A protein surface that mixes arginines with small nonpolar residues poses a chemical problem: a binder has to accommodate long, positively charged side chains while fitting closely against alanine, proline and exposed backbone. The site here was such a surface, on an RNA-binding S4 domain-containing protein from Alphaproteobacteria, and the binder was a nanobody (VHH).

Target sequence: MKAGQLRLDKWLWFARFARTRSLAARLVGDGHVRINGKRAEAPAKGVCVGDVVTVAAAHATMSVRILALGERRGPAPEARRLYADLSAPDAAGDSNPDASPDHSLESL

Starting nanobody: EVQLLESGGGEVQPGGSLRLSCAASGFTFSDHDMSWYRQAPGKQREWVSTIEADGTTYYAESVKGRFTISRDNAKNTLYLQMSSLRAEDTAVYYCAKEKEYGGIFIGPGNIYWGQGTLVTVKP

A model of the two together, with the target as the first chain:
């Protein structure tokens, strides 16, 4: 992996979007994750600080900006420092991952 | 439905000890990370400690060496052993579990909380 990059699946696991690394990889491989608006092609796709990652799970969609790549999967407060939350969780279970990041950031 | 019920709070003198318990139901306890949080009067709720499903533990700096988190998977119970208690440890203590669906978490603000148990360290 190039300097300043981390695998997408590993980062998702470090940031605690998935309970296990294998679930993170499956989430990416099933087409539920976008990087900067584009669907990720492989779990090993590299991510960098500043990238916007969107996760469209069956029960929620989250968009976040990567603030740090991390060195390990730590507890929740450590994981929370790896990103800035750009969206509210969708508790209704209706996933719509195509909301524009630019619109979600303006005026706020 | 996830339910978390804390107990074991009470009044204690400085330097004293208490053990908090949290009875958990509505999910496979042994598969999930569990946490303690606390909220002192007039302050925001703060993270205290986490124990992962595999037994790995983490502590806030303010409680390291004084508090011990543990779990009993056979009883679906989370514990917090508190020792060398100080006035600043006075707070309502909450058992916590992050909301998830199929192992996918839906964000940091989505936490199941217990009702809390009050710990008071008398002057």
């Amino acid at each position: 992996m190039k300097a300043g990059q981390l695998r997408l699946d590993k980062w998702l696991w470090f940031a605690r979007f998935a309970r296990t690394r294998s679930l993170a990889a499956r989430l990416v491989g099933d087409g539920h994750v976008r990087i900067n608006g584009k669907r990720a092609e492989a779990p090993a796709k590299g991510v960098c600080v500043g990238d916007v990652v969107t996760v469209a799970a069956a029960h929620a969609t989250m968009s976040v900006r990567i603030l740090a790549l991390g060195e390990r999967r730590g507890p929740a407060p450590e994981a929370r420092r790896l990103y800035a939350d750009l969206s509210a969780p969708d508790a209704a279970g209706d996933s719509n991952p195509d909301a524009s990041p630019d619109h979600s950031l303006e005026s706020l | 439905e996830v339910q978390l019920l804390e107990s074991g709070g009470g009044e204690v003198q400085p330097g004293g000890s208490l053990r908090l318990s949290c009875a958990a139901s509505g999910f496979t306890f042994s598969d999930h990370d569990m946490s303690w949080y606390r909220q002192a009067p007039g302050k925001q709720r703060e993270w205290v400690s986490t124990i992962e499903a595999d037994g790995t533990t983490y502590y806030a700096e303010s409680v390291k060496g004084r508090f011990t988190i543990s779990r009993d998977n056979a009883k679906n119970t989370l514990y917090l052993q508190m020792s060398s208690l100080r006035a600043e440890d006075t707070a309502v203590y909450y058992c916590a579990k992050e909301k998830e669906y199929g192992g996918i978490f839906i964000g940091p603000g989505n936490i199941y909380w217990g009702q809390g148990t009050l710990v008071t360290v008398k002057p």

All structures and outcomes were computed rather than measured, with binding predicted from a model's scoring of the interface. Residues were numbered sequentially along each chain, without an antibody numbering scheme. Each variant was made from, and compared with, the working design, meaning the best nanobody up to that point.

## Variant 1: F105Q

F105, in the binder's CDR3, lay against target F17, A18 and R19, and its backbone hydrogen-bonded to that of F17. With glutamine there, predicted binding was essentially unchanged, and F105 stayed. Q105 kept the hydrogen bond but lost the ring's contacts, and binder I104 parted from target A18. The backbone pairing may have mattered more than the side chain.

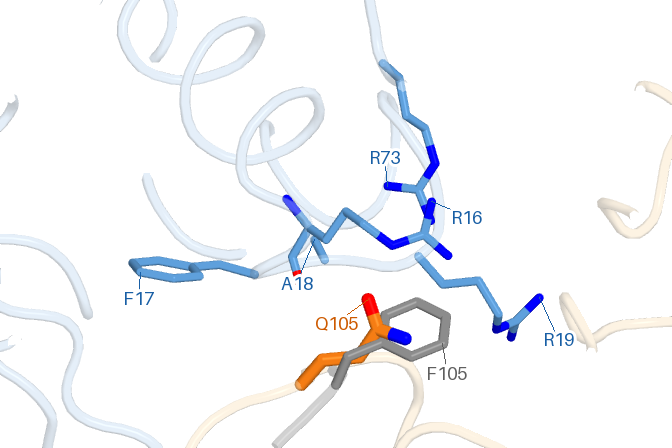
F105Q, with the old side chain in gray, the new one in orange, and target residues including F17, A18 and R19 in blue. The close-ups each come from a single predicted structure, whose polar contacts are dashed; the discussion ignores those that don't recur across predictions.

## Variant 2: E98L/N110I

Both mutations fell in CDR3, where E98 grazed target A76 and N110 had no stable partner on the target. The pair ranked far worse and was dropped. The nanobody could not be placed reliably, so no contacts explained the result. Trading two polar residues for nonpolar ones may have disturbed the loop or removed a useful charge, but neither mutation could be blamed alone.

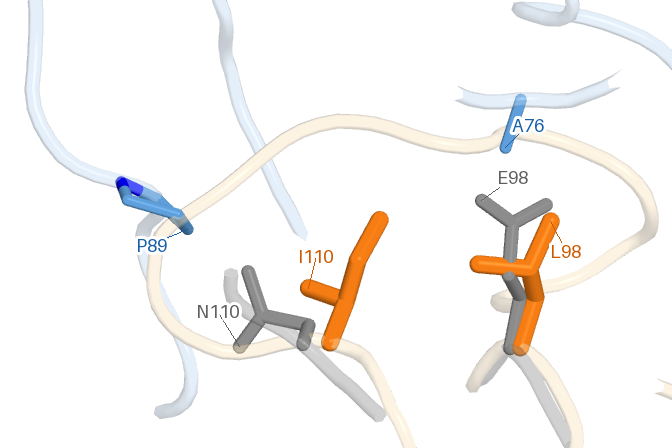
E98L/N110I laid onto the earlier design's pose, with target A76 and P89.

## Variant 3: I104R

I104 in CDR3 rested against target A18 and L27. Arginine was predicted to be deleterious and was not kept. No dependable binding geometry emerged, though a long cationic side chain was plausibly a poor match for a nonpolar patch on an arginine-rich surface.

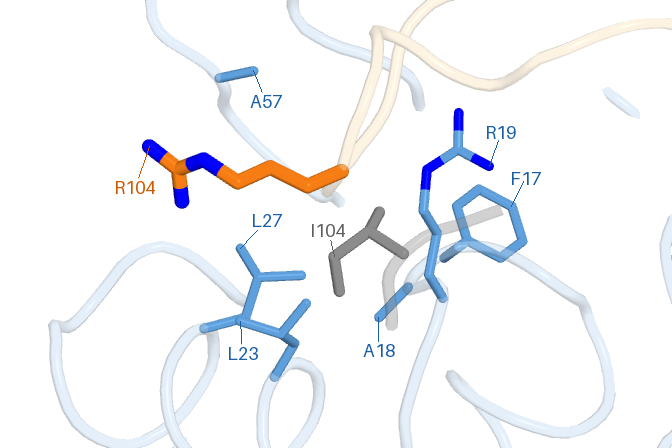
I104R, with target residues including A18, L23 and L27.

## Variant 4: Y58F

Y58 in CDR2 covered target R72, G74 and P75 and hydrogen-bonded to the backbone of R73. Removing its hydroxyl improved predicted binding, and Y58F entered the working design. The pose shifted, with F58 covering the same residues without the hydrogen bond. The ring appeared to be the useful part, perhaps settling better once there was no hydroxyl to satisfy.

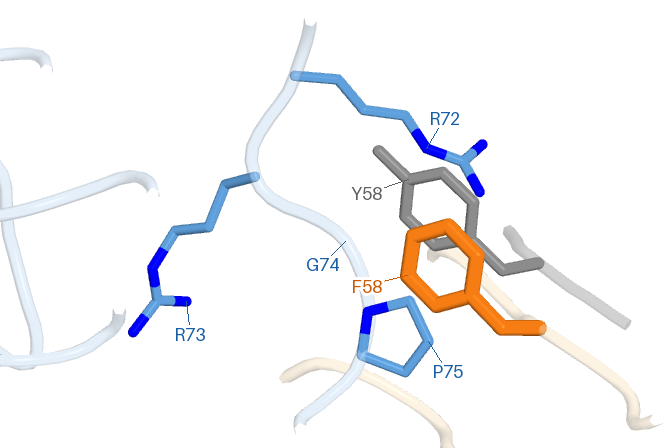
Y58F beside target R72, R73, G74 and P75.

## Variant 5: I104R

The arginine mutation was repeated with F58 in place, again replacing an isoleucine that touched target A18 and L27. It was inferior by the score, and I104 remained. In a shifted pose, R104 only brushed target L23. Binder Y37, T50 and E98 gained contacts with target R80, P75 and A76, respectively, but binder D33 and E52 lost their salt bridges to target R73, and binder H32 left target R19. Both arginine variants suggested that position 104 was better kept nonpolar.

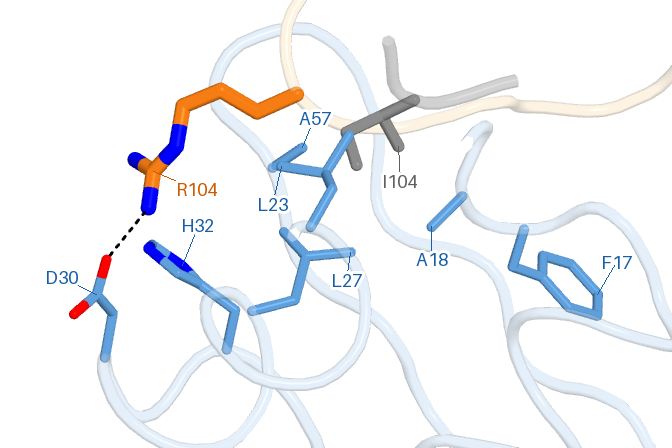
I104R, with target residues including F17, A18, L23 and L27.

## Variant 6: I104V/I111F

This variant shortened I104, still in contact with target A18 and L27, and enlarged I111, a CDR3 residue with no persistent target contact. The combination was computed to be favorable, and both mutations were carried forward. As the pose adjusted, V104 met target L27 and H59, while F111 lightly touched target A76. A better nonpolar fit of the loop was a likely reason, although this variant could not separate the two contributions.

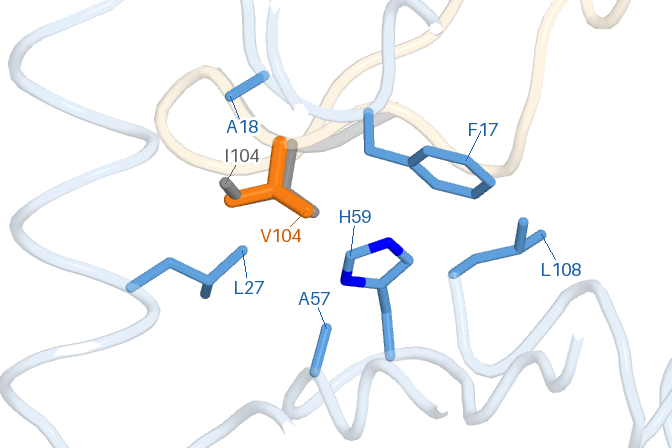
I104V, with target residues including A18, L27 and H59.

## Variant 7: F58H

The binder's F58 ring spanned target R72, G74 and P75. Histidine sharply reduced predicted binding and was rejected. H58 held only P75, and the pose moved: binder E52 lost its salt bridges to target R16 and R73, and binder P108 left target Y83. New contacts from binder T50 to target P75 and binder I106 to target V55 did not compensate. The smaller, more polar ring probably covered this target loop less well.

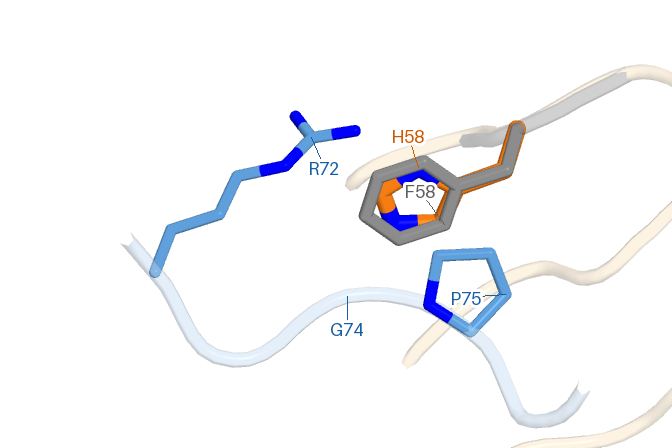
F58H with target R72, G74 and P75, the old binder laid onto the new pose.

## Variant 8: T50L/G107M

T50 in CDR2 just reached target P75, and G107 in CDR3 skimmed target M62 and Y83. The variant with both enlarged ranked worse and was set aside. L50 made fuller contact with P75, while M107 only grazed target H59. In the shifted pose, binder I106 gained target V55 and M62, but binder E98 lost a salt bridge to target R16, and binder P108 lost target Y83. The added bulk at either position may have displaced CDR3.

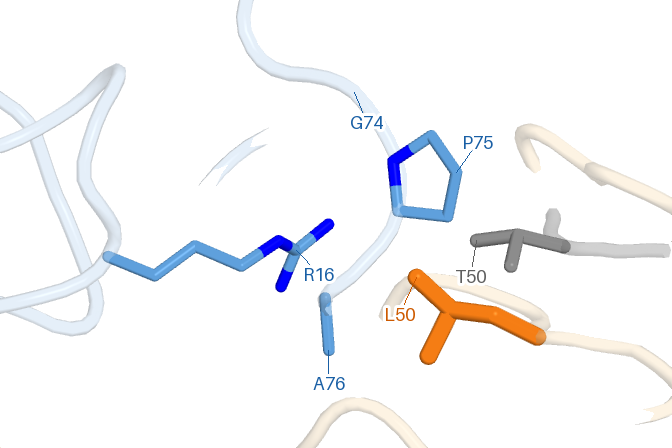
T50L, with target R16, G74, P75 and A76.

## Variant 9: F58N

A small amide replaced the CDR2 ring that lay over target R72, G74 and P75. The mutation was predicted to be strongly deleterious, so F58 was retained. N58 hydrogen-bonded to R72 and still touched P75, but the pose shifted and binder E52 lost its salt bridge to target R73. A new hydrogen bond was apparently no substitute for a broad nonpolar face.

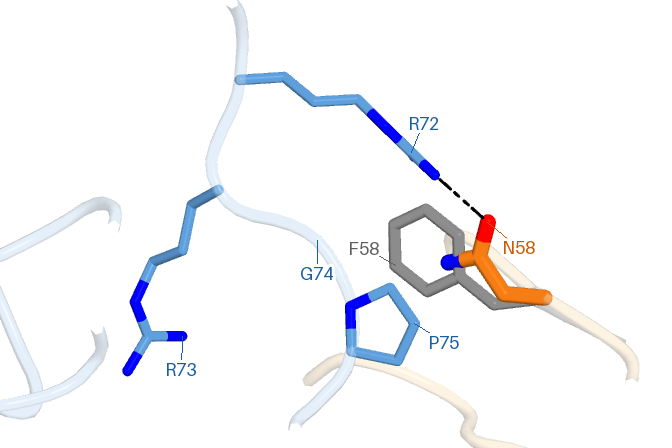
F58N beside target R72, R73, G74 and P75.

## Variant 10: F58Y

This mutation returned the starting tyrosine to position 58, where phenylalanine contacted target R72, G74 and P75. It was far inferior by the score and was discarded. Y58 touched R72 and P75 but did not recover its original hydrogen bond. With the pose altered, binder D33 and E52 both lost target R73, and binder P108 lost target R80. Aromaticity alone seemed insufficient, since every more polar alternative had ranked below phenylalanine.

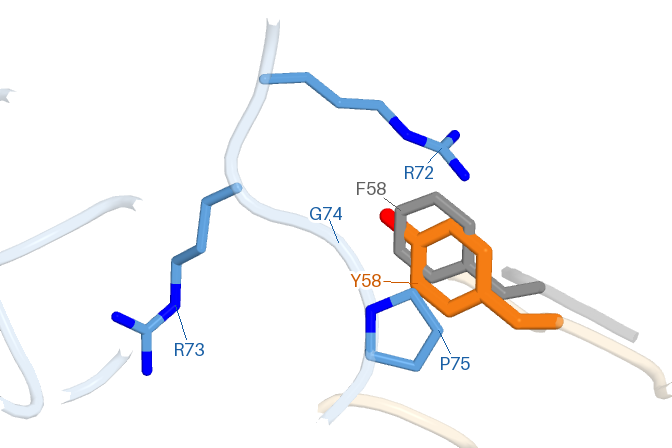
F58Y beside the target segment from R72 to P75.

## Variant 11: D33E/G103M

D33 in CDR1 formed salt bridges with target R16 and R73, and G103 in CDR3 shared a backbone hydrogen bond with target R19. The double mutation was computed to be highly unfavorable and was not adopted. E33 kept both salt bridges in a shifted pose, whereas M103 leaned on target L23 and R26 and lost the backbone bond. Losing glycine's close approach was a plausible cause, although the longer acid could also have contributed.

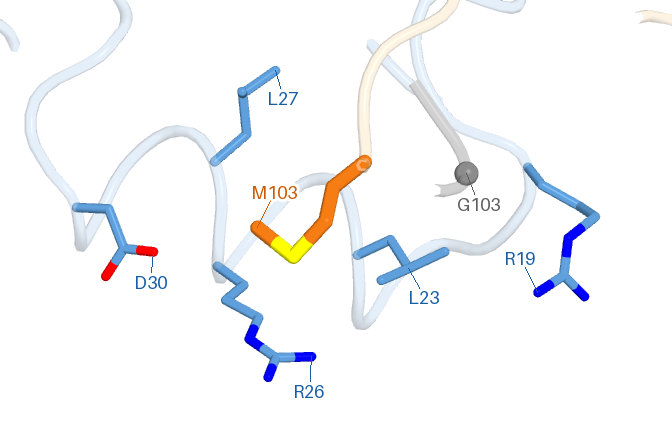
G103M, with target residues including R19, L23 and R26.

## Variant 12: E52Y

E52 in CDR2 also paired its charge with target R16 and R73. Tyrosine improved predicted binding and joined the working design. Y52 exchanged those salt bridges for hydrogen bonds to the backbone of target R73 and G74. Binder T50 settled against target P75, and binder F58 lost target G74. With binder D33 still serving both arginines, a second acid was perhaps worth less than a hold on the loop's backbone.

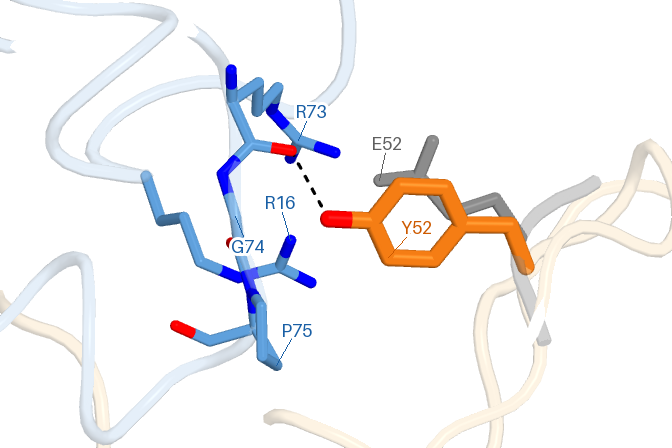
E52Y, with target R16, R73, G74 and P75.

## Variant 13: G103I/I106N

In CDR3, G103 bonded to the backbone of target R19, and I106 sat against target H59. Mutating both reduced predicted binding, and neither change was kept. The nanobody took a different pose, with I103 against target V55, A57 and A60 and N106 hydrogen-bonded to target R80. As in variant 11, a bulky residue at 103 coincided with loss of the backbone bond, suggesting a preference for glycine, though again a second mutation clouded the inference.

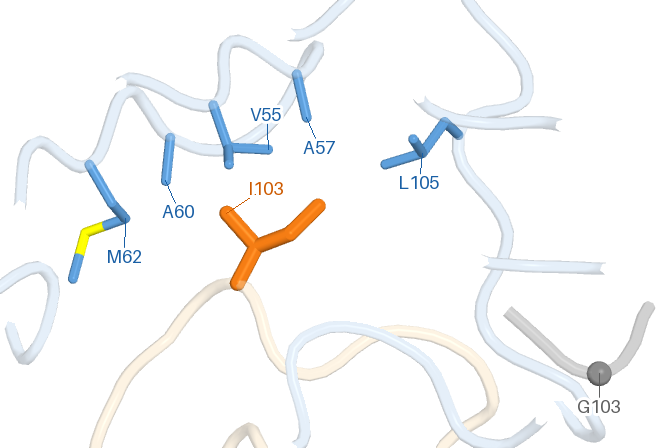
G103I with target residues including V55, A57 and A60, the old binder laid onto the new pose.

## Variant 14: E98W

In the working design, E98 of CDR3 formed a salt bridge with target R16. The tryptophan variant ranked far worse, and glutamate stayed. The modelled complex was too uncertain to supply contacts. Lost charge, added bulk or both could have been responsible, and variant 2, which also removed this acid, was consistent with a role for the charge.

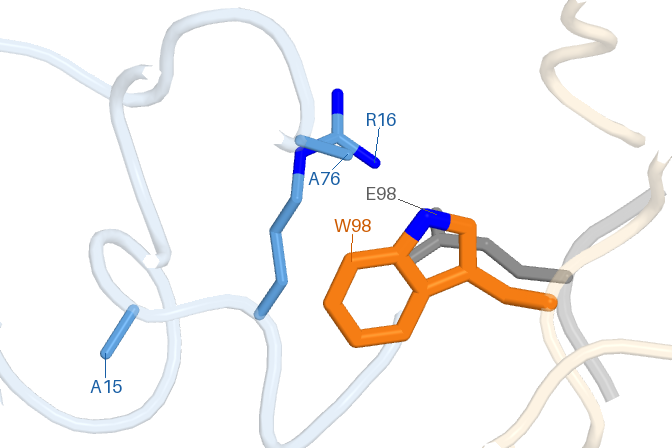
E98W, with target A15, R16 and A76.

## Variant 15: K99Y

The neighboring CDR3 residue, K99, made no lasting contact with the target. Tyrosine was predicted to be neutral, leaving the working design as it was. Y99 reached target H59, but the pose shifted, binder E100 lost a salt bridge to target R19, and binder F105 left target R16. The gain and losses may have roughly cancelled.

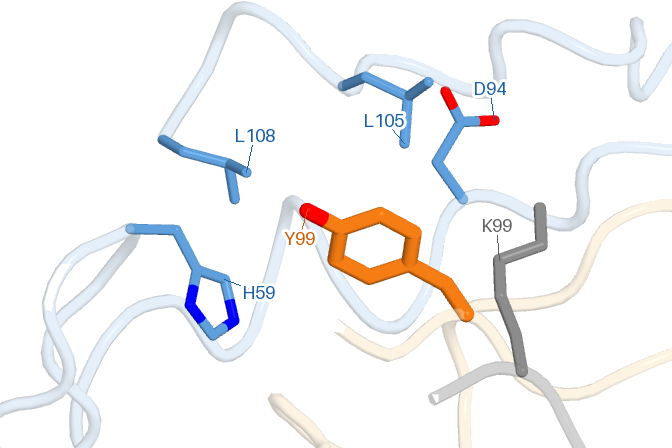
K99Y, with target residues including H59.

## Variant 16: V104I/F105L

Binder V104 touched target L27, while binder F105 lay along target R16 through R19 and paired with the backbone of F17. The variant ranked about level with the working design and was not taken forward. I104 kept L27, L105 kept everything except the R19 contact, and binder D31 gained a backbone hydrogen bond to target R19. These conservative nonpolar exchanges seemed to preserve what the loop needed.

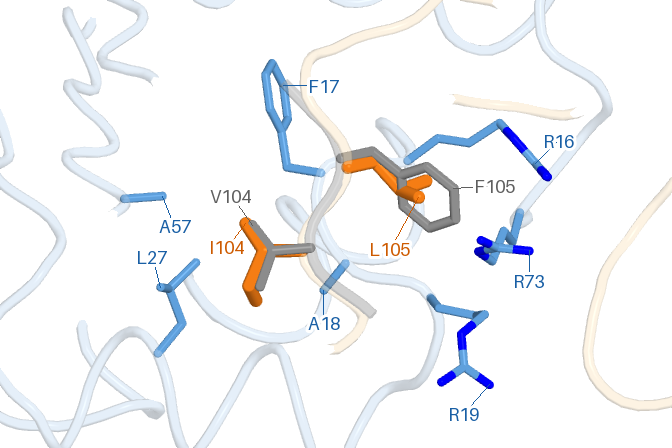
V104I/F105L, with target residues including R16, F17, A18, R19 and L27.

## Variant 17: F105I

Isoleucine replaced F105, whose partners were still target R16, F17, A18 and R19. Predicted binding was effectively unchanged, and phenylalanine remained. Despite a shift in pose, I105 lost only A18 and retained the backbone bond to F17. Every residue tried here kept that bond, which probably explained the position's tolerance.

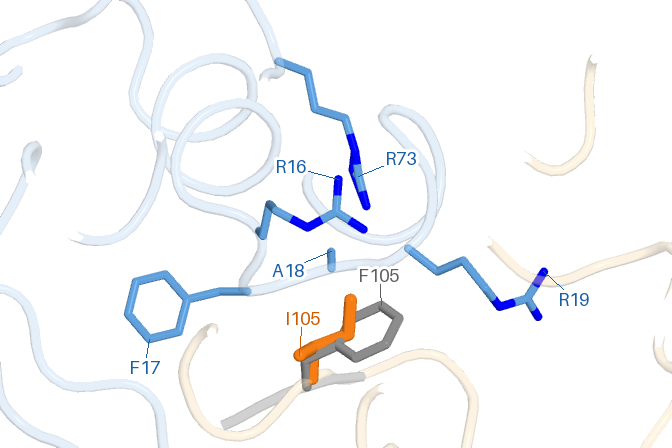
F105I, with target R16, F17, A18, R19 and R73.

## The final design and what the predictions favored

The best design overall carried E52Y/Y58F/I104V/I111F. It ranked far better than the starting nanobody, and its interface was predicted with confidence.

Final nanobody: EVQLLESGGGEVQPGGSLRLSCAASGFTFSDHDMSWYRQAPGKQREWVSTIYADGTTFYAESVKGRFTISRDNAKNTLYLQMSSLRAEDTAVYYCAKEKEYGGVFIGPGNFYWGQGTLVTVKP

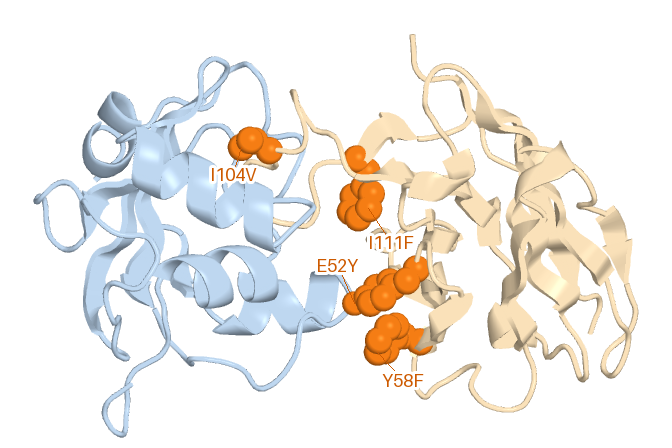
The whole final complex, with the target in pale blue, the binder in pale orange, and side chains that differ from the start as orange spheres.

At the target loop from R72 to P75, the predictions favored a nonpolar aromatic ring at binder position 58 and a tyrosine at 52 that could hydrogen-bond to the backbone. Binder W47 and T50 added contacts with target P75. Histidine, asparagine and tyrosine were all choices to avoid at 58, even when they offered a hydrogen bond.

Against the target's arginines, the predictions favored selectively placed acids. Binder D33 bridged target R16 and R73, and binder E98 bridged R16; both variants that removed E98 ranked far worse, while D33 was never changed alone. The acid at binder position 52 was replaceable, and the bridge from binder E100 to target R19 was lost in one variant without a net penalty.

Along target F17 to R19, the favored designs kept backbone pairing through binder G103 and residue 105, where phenylalanine, leucine, isoleucine and glutamine were all tolerated. Binder position 104 suited a branched nonpolar side chain against target L27, with arginine disfavored. Binder Y101 and I106 met target H59, while binder P108 and F111 rested on the target helix around A76, although F111 was never tested alone. Variants that put bulky residues in place of binder G103 or G107 ranked worse, always alongside a second mutation, so the predictions tentatively favored keeping both glycines.